# Shaping a nanobody against the RNase P protein

The target is the protein component of bacterial ribonuclease P, the enzyme that trims the 5′ ends of precursor tRNAs. The site combines an exposed helix, a nearby lysine-bearing loop and a positively charged patch on another helix.

Target sequence: MGQNTEPATFPRDLRLTQAEQYQRVFAGSSRFGNRYITFLAKENQLEHPRLGMAIAKKSVKRAVDRNRIKRLVRESFRTNSTTLPSVDLVVMCRPLILELDNASVLQQIEQQWHYIRKKMGKAPHSEAS

Starting nanobody: QVQLVETGGGLVQPGGSLRLSCTASGFTSGNSIDNWVRQAPGKGLEWLSSINSRSGSTLYADSVKGRFTISRDNAKNTLYLQMNSLQPDDTAVYFCAKLVFGGGGEVEMYWGQGTQVTVSS

A model of the two together, with the target as the first chain:
């Protein structure tokens, strides 16, 4: 039995966890989004994307709702991370997102992945020379 | 409860200066990135500057570099934006935004209500 084909994971390497990382993304990123959700994307010098979330309490007041949105973003990111360009991403959302069911939220997120790939290109994945 | 309140906006002539303030209250921890962001009429949000509460490191958008200066007064829990050489294109609502970093990689984001800056002759 070879290695099982595990679902995409969200390891620490793929997360923005440091204030400096967020500061960098805010300072000069490309903006993607619509009336529901916003992604800031900035090229990094890694061989993979990273994800951070900055969902404002004034935008989504209830913790259960923020956690639902965060879970959906993480799930979509996990399944797309190997095909996304090497970018650092910060996700924000607006109150209107609460009008959407889970499938609709995922559809909005997938649409943003499409635009991010199109605009920021495909950074080569690591390949030993 | 947590609050961010911006003050210091107003009407100024081209070439003039203003200093914006953002007073934070209700926060218990100082690990944050503090930001100034603006929204010009009919435009989207534009990030201007940030300061890291721990390191003091600052960053600026190219559009304001050299004209705007971000600073903090930790004793007053107040963020400042000194704006010099203002031009009509700087007319906007200016917001402070605070990213607060807790344990476990969680980030909470807070916004003020904004203050209007108008630059016209």
């Amino acid at each position: 039995m070879g290695q099982n084909t595990e679902p995409a994971t969200f390891p620490r390497d793929l997360r923005l966890t440091q204030a400096e990382q967020y500061q960098r993304v805010f300072a000069g990123s490309s903006r993607f989004g619509n009336r529901y959700i916003t992604f800031l994307a900035k090229e990094n010098q890694l061989e993979h994307p990273r994800l951070g979330m900055a969902i404002a309490k004034k935008s989504v007041k209830r913790a259960v709702d923020r956690n639902r949105i965060k879970r959906l973003v993480r799930e979509s990111f996990r399944t797309n991370s190997t095909t996304l360009p090497s970018v650092d991403l910060v996700v924000m959302c607006r109150p209107l997102i609460l009008e959407l069911d889970n499938a609709s939220v995922l559809q909005q997120i997938e649409q943003q992945w499409h635009y991010i790939r199109k605009k920021m290109g495909k950074a080569p994945h690591s390949e030993a020379s | 409860q947590v609050q961010l309140v911006e003050t210091g906006g107003g009407l100024v002539q081209p070439g003039g200066s203003l200093r914006l303030s953002c007073t934070a209250s209700g926060f218990t921890s100082g690990n944050s990135i503090d930001n100034w962001v603006r929204q010009a009429p009919g435009k989207g949000l534009e990030w201007l500057s940030s300061i890291n509460s721990r390191s003091g490191s600052t960053l600026y958008a190219d559009s304001v570099k050299g004209r705007f200066t971000i600073s903090r007064d930790n004793a007053k829990n107040t963020l400042y934006l000194q704006m010099n050489s203002l031009q009509p294109d700087d007319t906007a609502v200016y917001f402070c935004a605070k990213l607060v970093f807790g344990g476990g990689g969680e980030v909470e984001m807070y916004w003020g209500q904004g203050t209007q800056v108008t630059v016209s002759s």

All structures and outcomes here are computed predictions, untested by experiment. Numbering is sequential along each chain, not by an antibody scheme, and every swap is in the binder.

Initially, the binder's loops CDR1 and CDR2 sit against target Ala19, Gln23 and Ala27. CDR3 covers target Tyr22 and Phe26 and reaches target Lys57 and Lys70.

## The face of the helix

Q: Does the variant with asparagine 52 to isoleucine and glycine 104 to serine retain less predicted affinity than the starting design?

A: No, it is predicted to hold more, and becomes the working design. In CDR2, Asn52 only grazes target Ala19, Glu20 and Gln23, whereas Ile52 packs against all three. Position 104 has no steady contact either way, so the nonpolar packing is the likelier cause, though neither swap is tested alone.

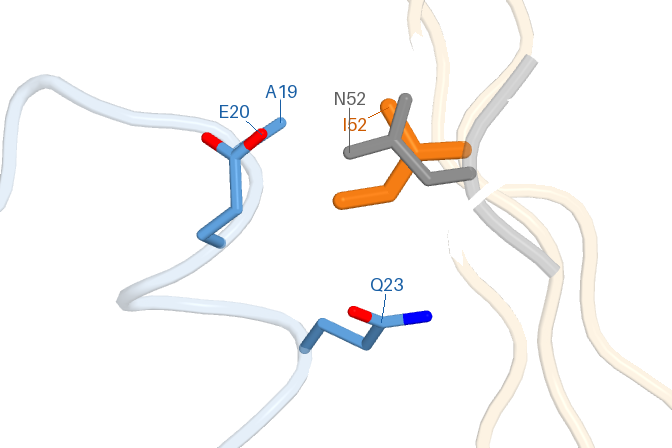
Asparagine 52 (gray) to isoleucine (orange), beside target Ala19, Glu20 and Gln23 (blue). Each close-up shows one of several predicted models, with close polar atoms joined by dashes; the discussion ignores those that don't recur across predictions.

Q: Is combining isoleucine 33 to phenylalanine, isoleucine 52 to methionine and phenylalanine 101 to tryptophan deleterious to predicted binding?

A: Yes, severely, in the model. The old side chains all rest on the helix around target Ala19. Larger or longer ones may crowd it, but no reliable pose emerges to confirm that.

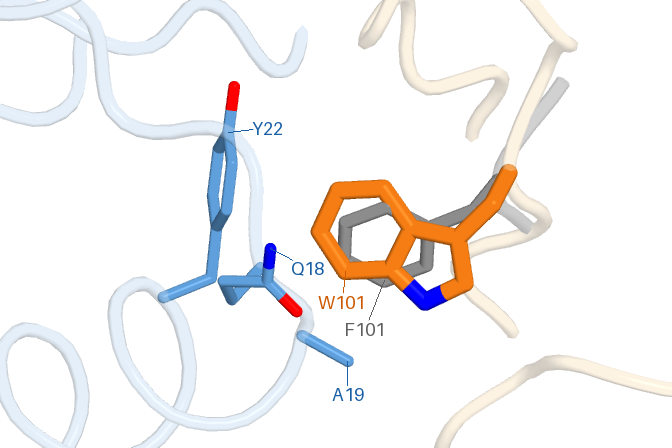
Phenylalanine 101 to tryptophan, with target Gln18, Ala19 and Tyr22.

Q: How do asparagine 31 to glutamate and threonine 58 to isoleucine affect the computed favourability of binding?

A: It goes up, and both swaps are kept. In CDR1, Glu31 settles on target Ala19, which asparagine only brushes, and binder Ser55 gains a hydrogen bond to target Glu20. Position 58 stays marginal to target Gln23. Closer coverage of the helix may explain the gain.

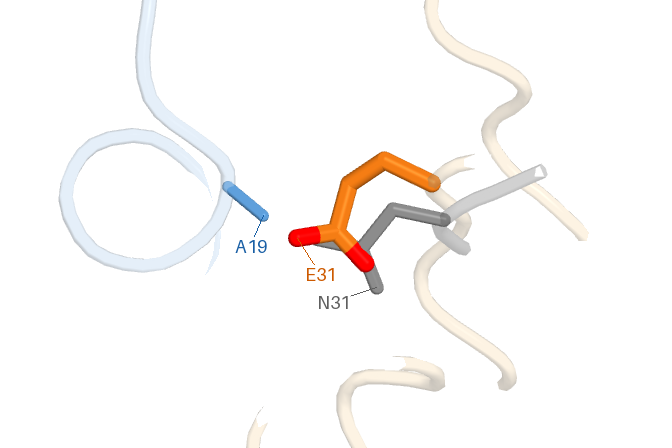
Asparagine 31 to glutamate, beside target Ala19.

Q: Might you tell me whether serine 57 to methionine with phenylalanine 101 to arginine makes a weaker predicted binder?

A: Yes, a far weaker one in the model. Met57 keeps the backbone hydrogen bond to target Gln23 but loses serine's side-chain bond. Arg101 leaves the ring's seat on target Gln18, Ala19 and Tyr22 and merely skims target Thr17. Binder Leu99 also loses target Tyr22. Either swap could be costly.

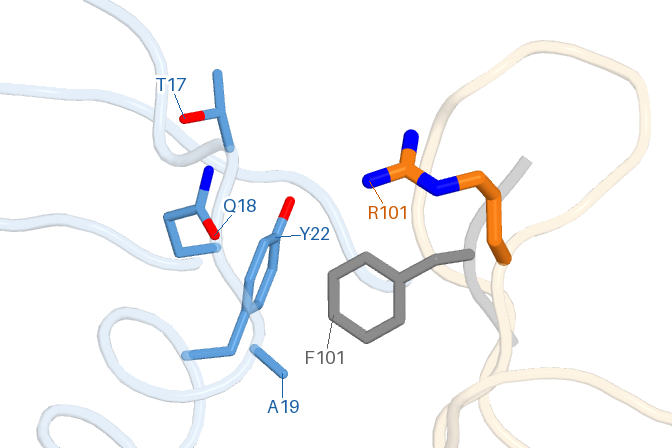
Phenylalanine 101 to arginine, with target Thr17, Gln18, Ala19 and Tyr22.

## The aromatic patch and its charged neighbours

Q: Does the variant with isoleucine 33 to valine, serine 57 to asparagine and glutamate 108 to aspartate retain less predicted affinity than the working design?

A: No, it is expected to hold more, and all three carry forward. The contacts do not explain why. Val33 keeps target Ala19 and Gln23 but loses Tyr22, Asn57 bonds to target Gln23 as serine does, and Asp108 gives up the salt bridge to target Lys57.

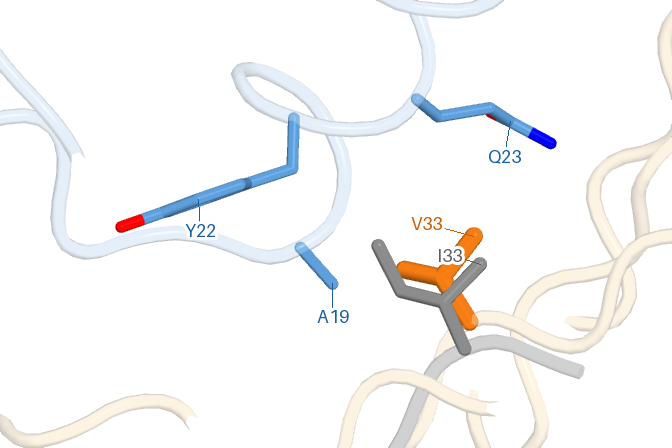
Isoleucine 33 to valine, with target Ala19, Tyr22 and Gln23.

Q: Is valine 33 to leucine with leucine 99 to serine deleterious to modelled binding?

A: Yes, it is predicted to be highly deleterious. In CDR3, Leu99 covers target Tyr22 and Phe26, while small, polar serine scarcely reaches the latter. Leu33 shifts from target Ala19 onto those rings, apparently without making up for the lost hydrophobic cover.

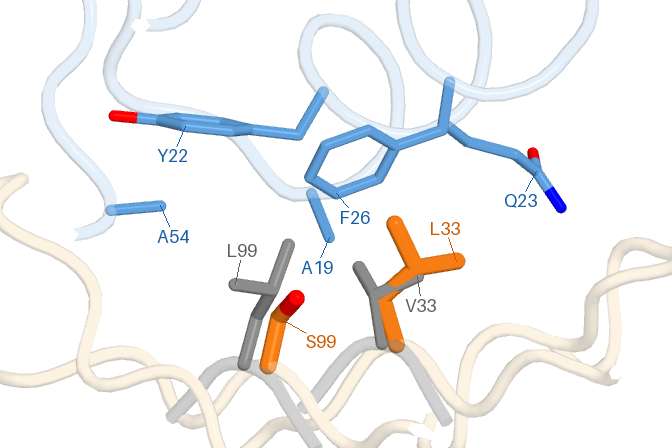
Valine 33 to leucine and leucine 99 to serine, with target Ala19, Tyr22, Gln23 and Phe26.

Q: How does computed favourability respond to serine 50 to asparagine, asparagine 57 to serine, phenylalanine 101 to tyrosine and glutamate 106 to aspartate?

A: It goes down, for no reason evident in the contacts. Positions 50 and 57 still bond to target Gln23, Tyr101 keeps the ring packing and adds hydrogen bonds to the target backbone, and Asp106 preserves salt bridges to target Lys70 and Arg74. Extra contacts need not mean a better design.

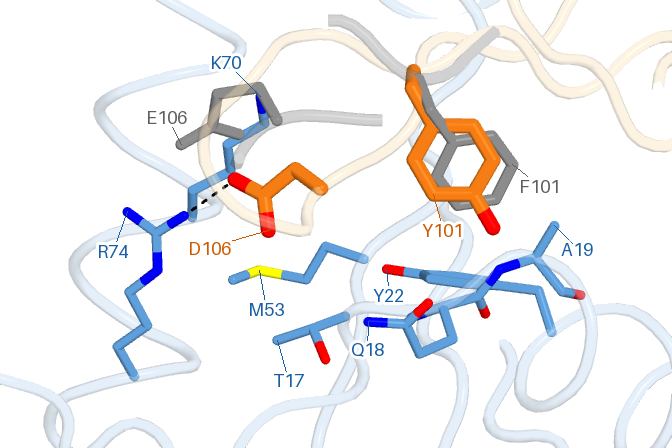
Phenylalanine 101 to tyrosine and glutamate 106 to aspartate, with target Gln18, Ala19, Tyr22, Lys70 and Arg74.

Q: Would you say that serine 29 to aspartate, glycine 102 to aspartate, glycine 103 to serine and aspartate 108 to threonine make a weaker predicted binder?

A: Not weaker; it is predicted to be stronger, and becomes the working design. Position 108 trades a faint touch on target Lys57 for one on Ile55. Beside it, binder Val107 gains packing on target Ala54, and binder Met109 a backbone hydrogen bond with target Ile55. The other swapped positions make no steady contact, but replacing flexible glycines may help settle CDR3.

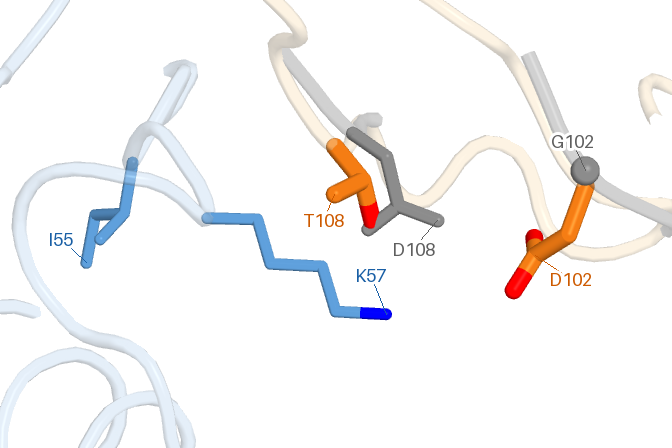
Aspartate 108 to threonine and glycine 102 to aspartate, with target Ile55 and Lys57.

## Around target Glu20 and Gln23

Q: Does the variant with serine 55 to glycine and asparagine 57 to serine retain less predicted affinity?

A: Yes, it retains less in the model. Gly55 loses a light touch on target Glu20, while Ser57 keeps asparagine's hydrogen bonding to target Gln23. Such small contact changes explain little, though glycine may loosen CDR2.

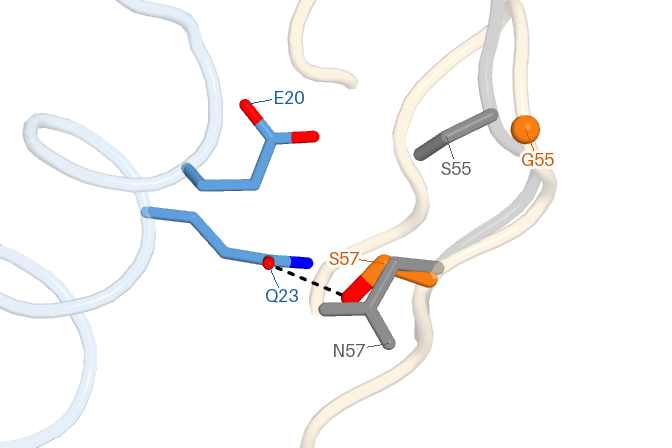
Asparagine 57 to serine and serine 55 to glycine, with target Glu20 and Gln23.

Q: Are isoleucine 52 to tyrosine, phenylalanine 101 to glutamine, glycine 105 to leucine and threonine 108 to valine together deleterious to predicted binding?

A: Yes, the computed harm is large, and the binder cannot be placed with confidence. Ile52 and Phe101 pack on the helix, whereas Gly105 and Thr108 hardly meet the target, so the first two swaps are plausible but unproven causes.

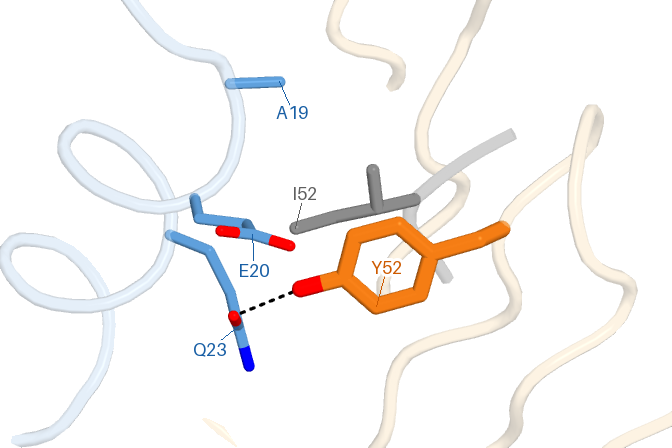
Isoleucine 52 to tyrosine, with target Ala19, Glu20 and Gln23.

Q: What do serine 50 to threonine and isoleucine 52 to valine do to the computed favourability of binding?

A: It goes down. Thr50 packs on target Gln23 but loses serine's side-chain hydrogen bond to it. Val52 meets the same helix residues as isoleucine, with one carbon fewer. The missing bond or the thinner packing could be responsible.

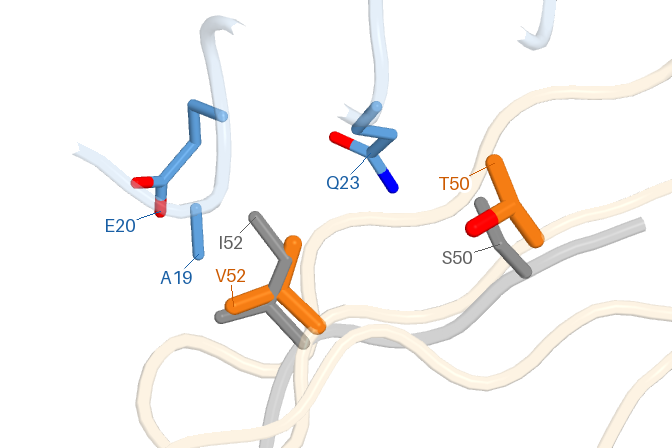
Isoleucine 52 to valine and serine 50 to threonine, with target Ala19, Glu20 and Gln23.

Q: Can you tell me whether glycine 30 to glutamine, isoleucine 52 to threonine, arginine 54 to tyrosine and threonine 108 to aspartate weaken predicted binding?

A: Yes, the modelled binder is weaker. Positions 30 and 54 still lack steady contacts, and Thr52 keeps isoleucine's partners with a more polar surface. Asp108 drifts from target Ile55, and binder Met109 loses its backbone bond there. Binder Glu31 also nears target Glu20, where like charges may repel.

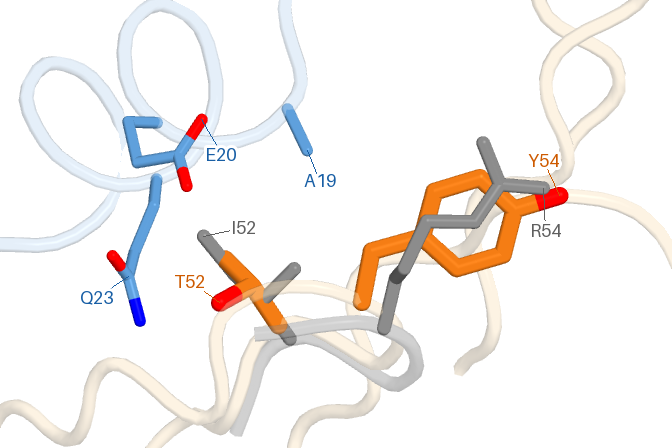
Isoleucine 52 to threonine and arginine 54 to tyrosine, with target Ala19, Glu20 and Gln23.

## CDR3 and the target loop

Q: Does the variant with isoleucine 52 to asparagine, asparagine 57 to serine, threonine 108 to aspartate and methionine 109 to phenylalanine retain less predicted affinity?

A: Yes, it is expected to retain less. Asn52 gives up the helix packing, Ser57 bonds to target Gln23 only through backbone, and Phe109 loses target Phe26 and the backbone bond with target Ile55. A new salt bridge from Asp108 to target Lys57 apparently cannot compensate.

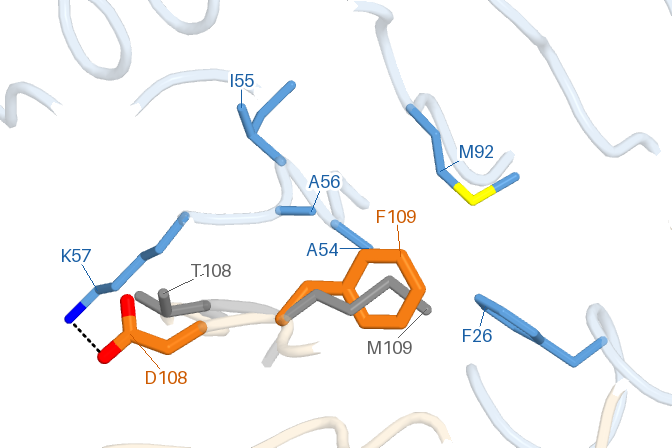
Methionine 109 to phenylalanine and threonine 108 to aspartate, with target Phe26, Ala54, Ile55, Ala56 and Lys57.

Q: Is phenylalanine 101 to serine with tyrosine 110 to phenylalanine deleterious to modelled binding?

A: Yes, the predicted damage is large. Phe110 lies on target Lys57 as tyrosine does, but Ser101 loses all the ring's packing on target Gln18, Ala19 and Tyr22. Binder Ser50, Val107 and Met109 shed contacts too, suggesting that Phe101 steadies the wider interface.

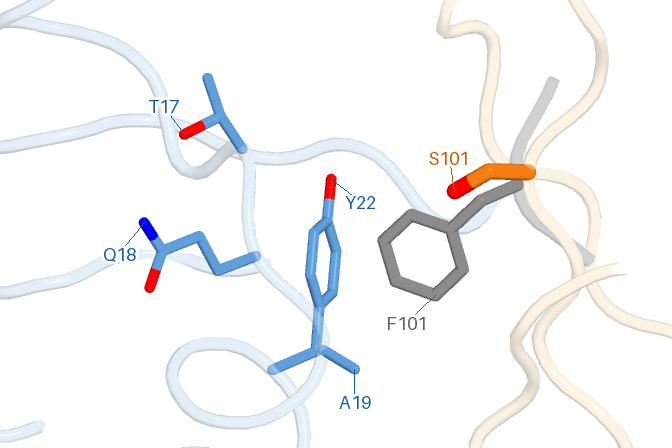
Phenylalanine 101 to serine, with target Gln18, Ala19 and Tyr22.

Q: How is computed favourability affected by glutamate 31 to alanine and threonine 108 to valine?

A: It goes down. Val108 exchanges a slight touch on target Ile55 for packing on target Lys57, but short Ala31 no longer reaches target Ala19. That loss may matter more, consistent with the gain when Glu31 arrives.

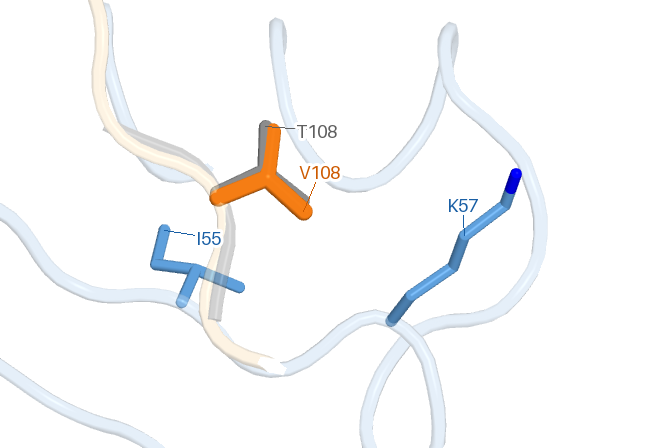
Threonine 108 to valine, with target Ile55 and Lys57.

Q: I wonder, do isoleucine 58 to glutamine, leucine 59 to glutamine, glutamate 106 to aspartate and methionine 109 to valine make a weaker predicted binder?

A: Yes, weaker in the model. Position 58 stays peripheral and Asp106 keeps the salt bridges, but Gln59 loses target Ala27 and the shorter Val109 loses target Phe26. Reduced hydrophobic cover at this end of the helix is a reasonable explanation.

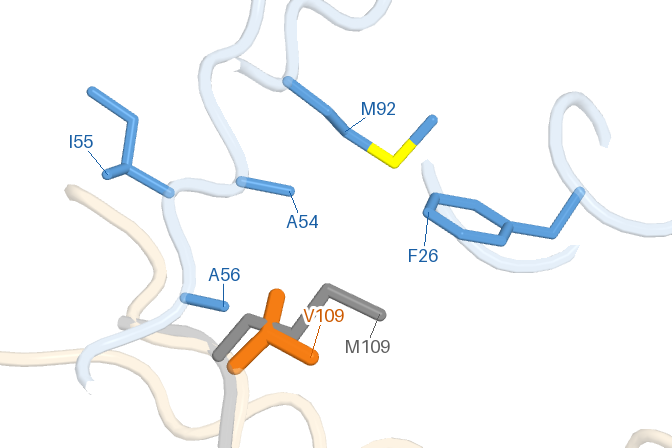
Methionine 109 to valine, with target Phe26, Ala54, Ile55 and Ala56.

## The whole interface

The best design is the working design completed by Asp29, Asp102, Ser103 and Thr108. It also carries Glu31, Val33, Ile52, Asn57, Ile58 and Ser104, and is predicted to bind far better than the start, with a confidently modelled interface.

Final sequence: QVQLVETGGGLVQPGGSLRLSCTASGFTDGESVDNWVRQAPGKGLEWLSSIISRSGNILYADSVKGRFTISRDNAKNTLYLQMNSLQPDDTAVYFCAKLVFDSSGEVTMYWGQGTQVTVSS

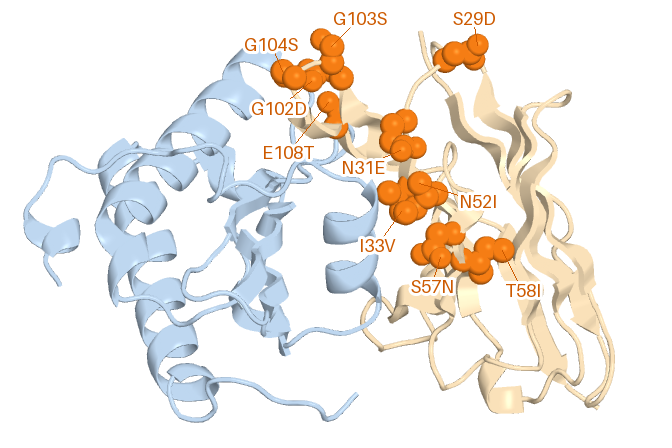
The final complex, with the target pale blue, the binder pale orange and side chains that differ from the start as orange spheres.

Because swaps always come in groups, preferences at single positions are inferences. On the helix, the predictions favour well-fitted nonpolar side chains: Phe101 on target Gln18, Ala19 and Tyr22, Leu99 on target Tyr22 and Phe26, and Trp47 and Leu59 around target Ala27. Branched Val33 and Ile52, with the long Glu31, surround target Ala19, while small, polar Ser50 and Asn57 hydrogen-bond to target Gln23.

Beyond the helix, they favour an acidic Glu106 facing target Lys70 and Arg74, and a flexible Met109 that reaches target Phe26 while its backbone pairs with target Ile55 and Lys57. A salt bridge from binder position 108 appears dispensable.

The predictions disfavour designs that replace Phe101 or Leu99 with polar residues, enlarge several helix-facing side chains at once, make position 52 smaller or more polar, or surrender hydrogen bonds to target Gln23.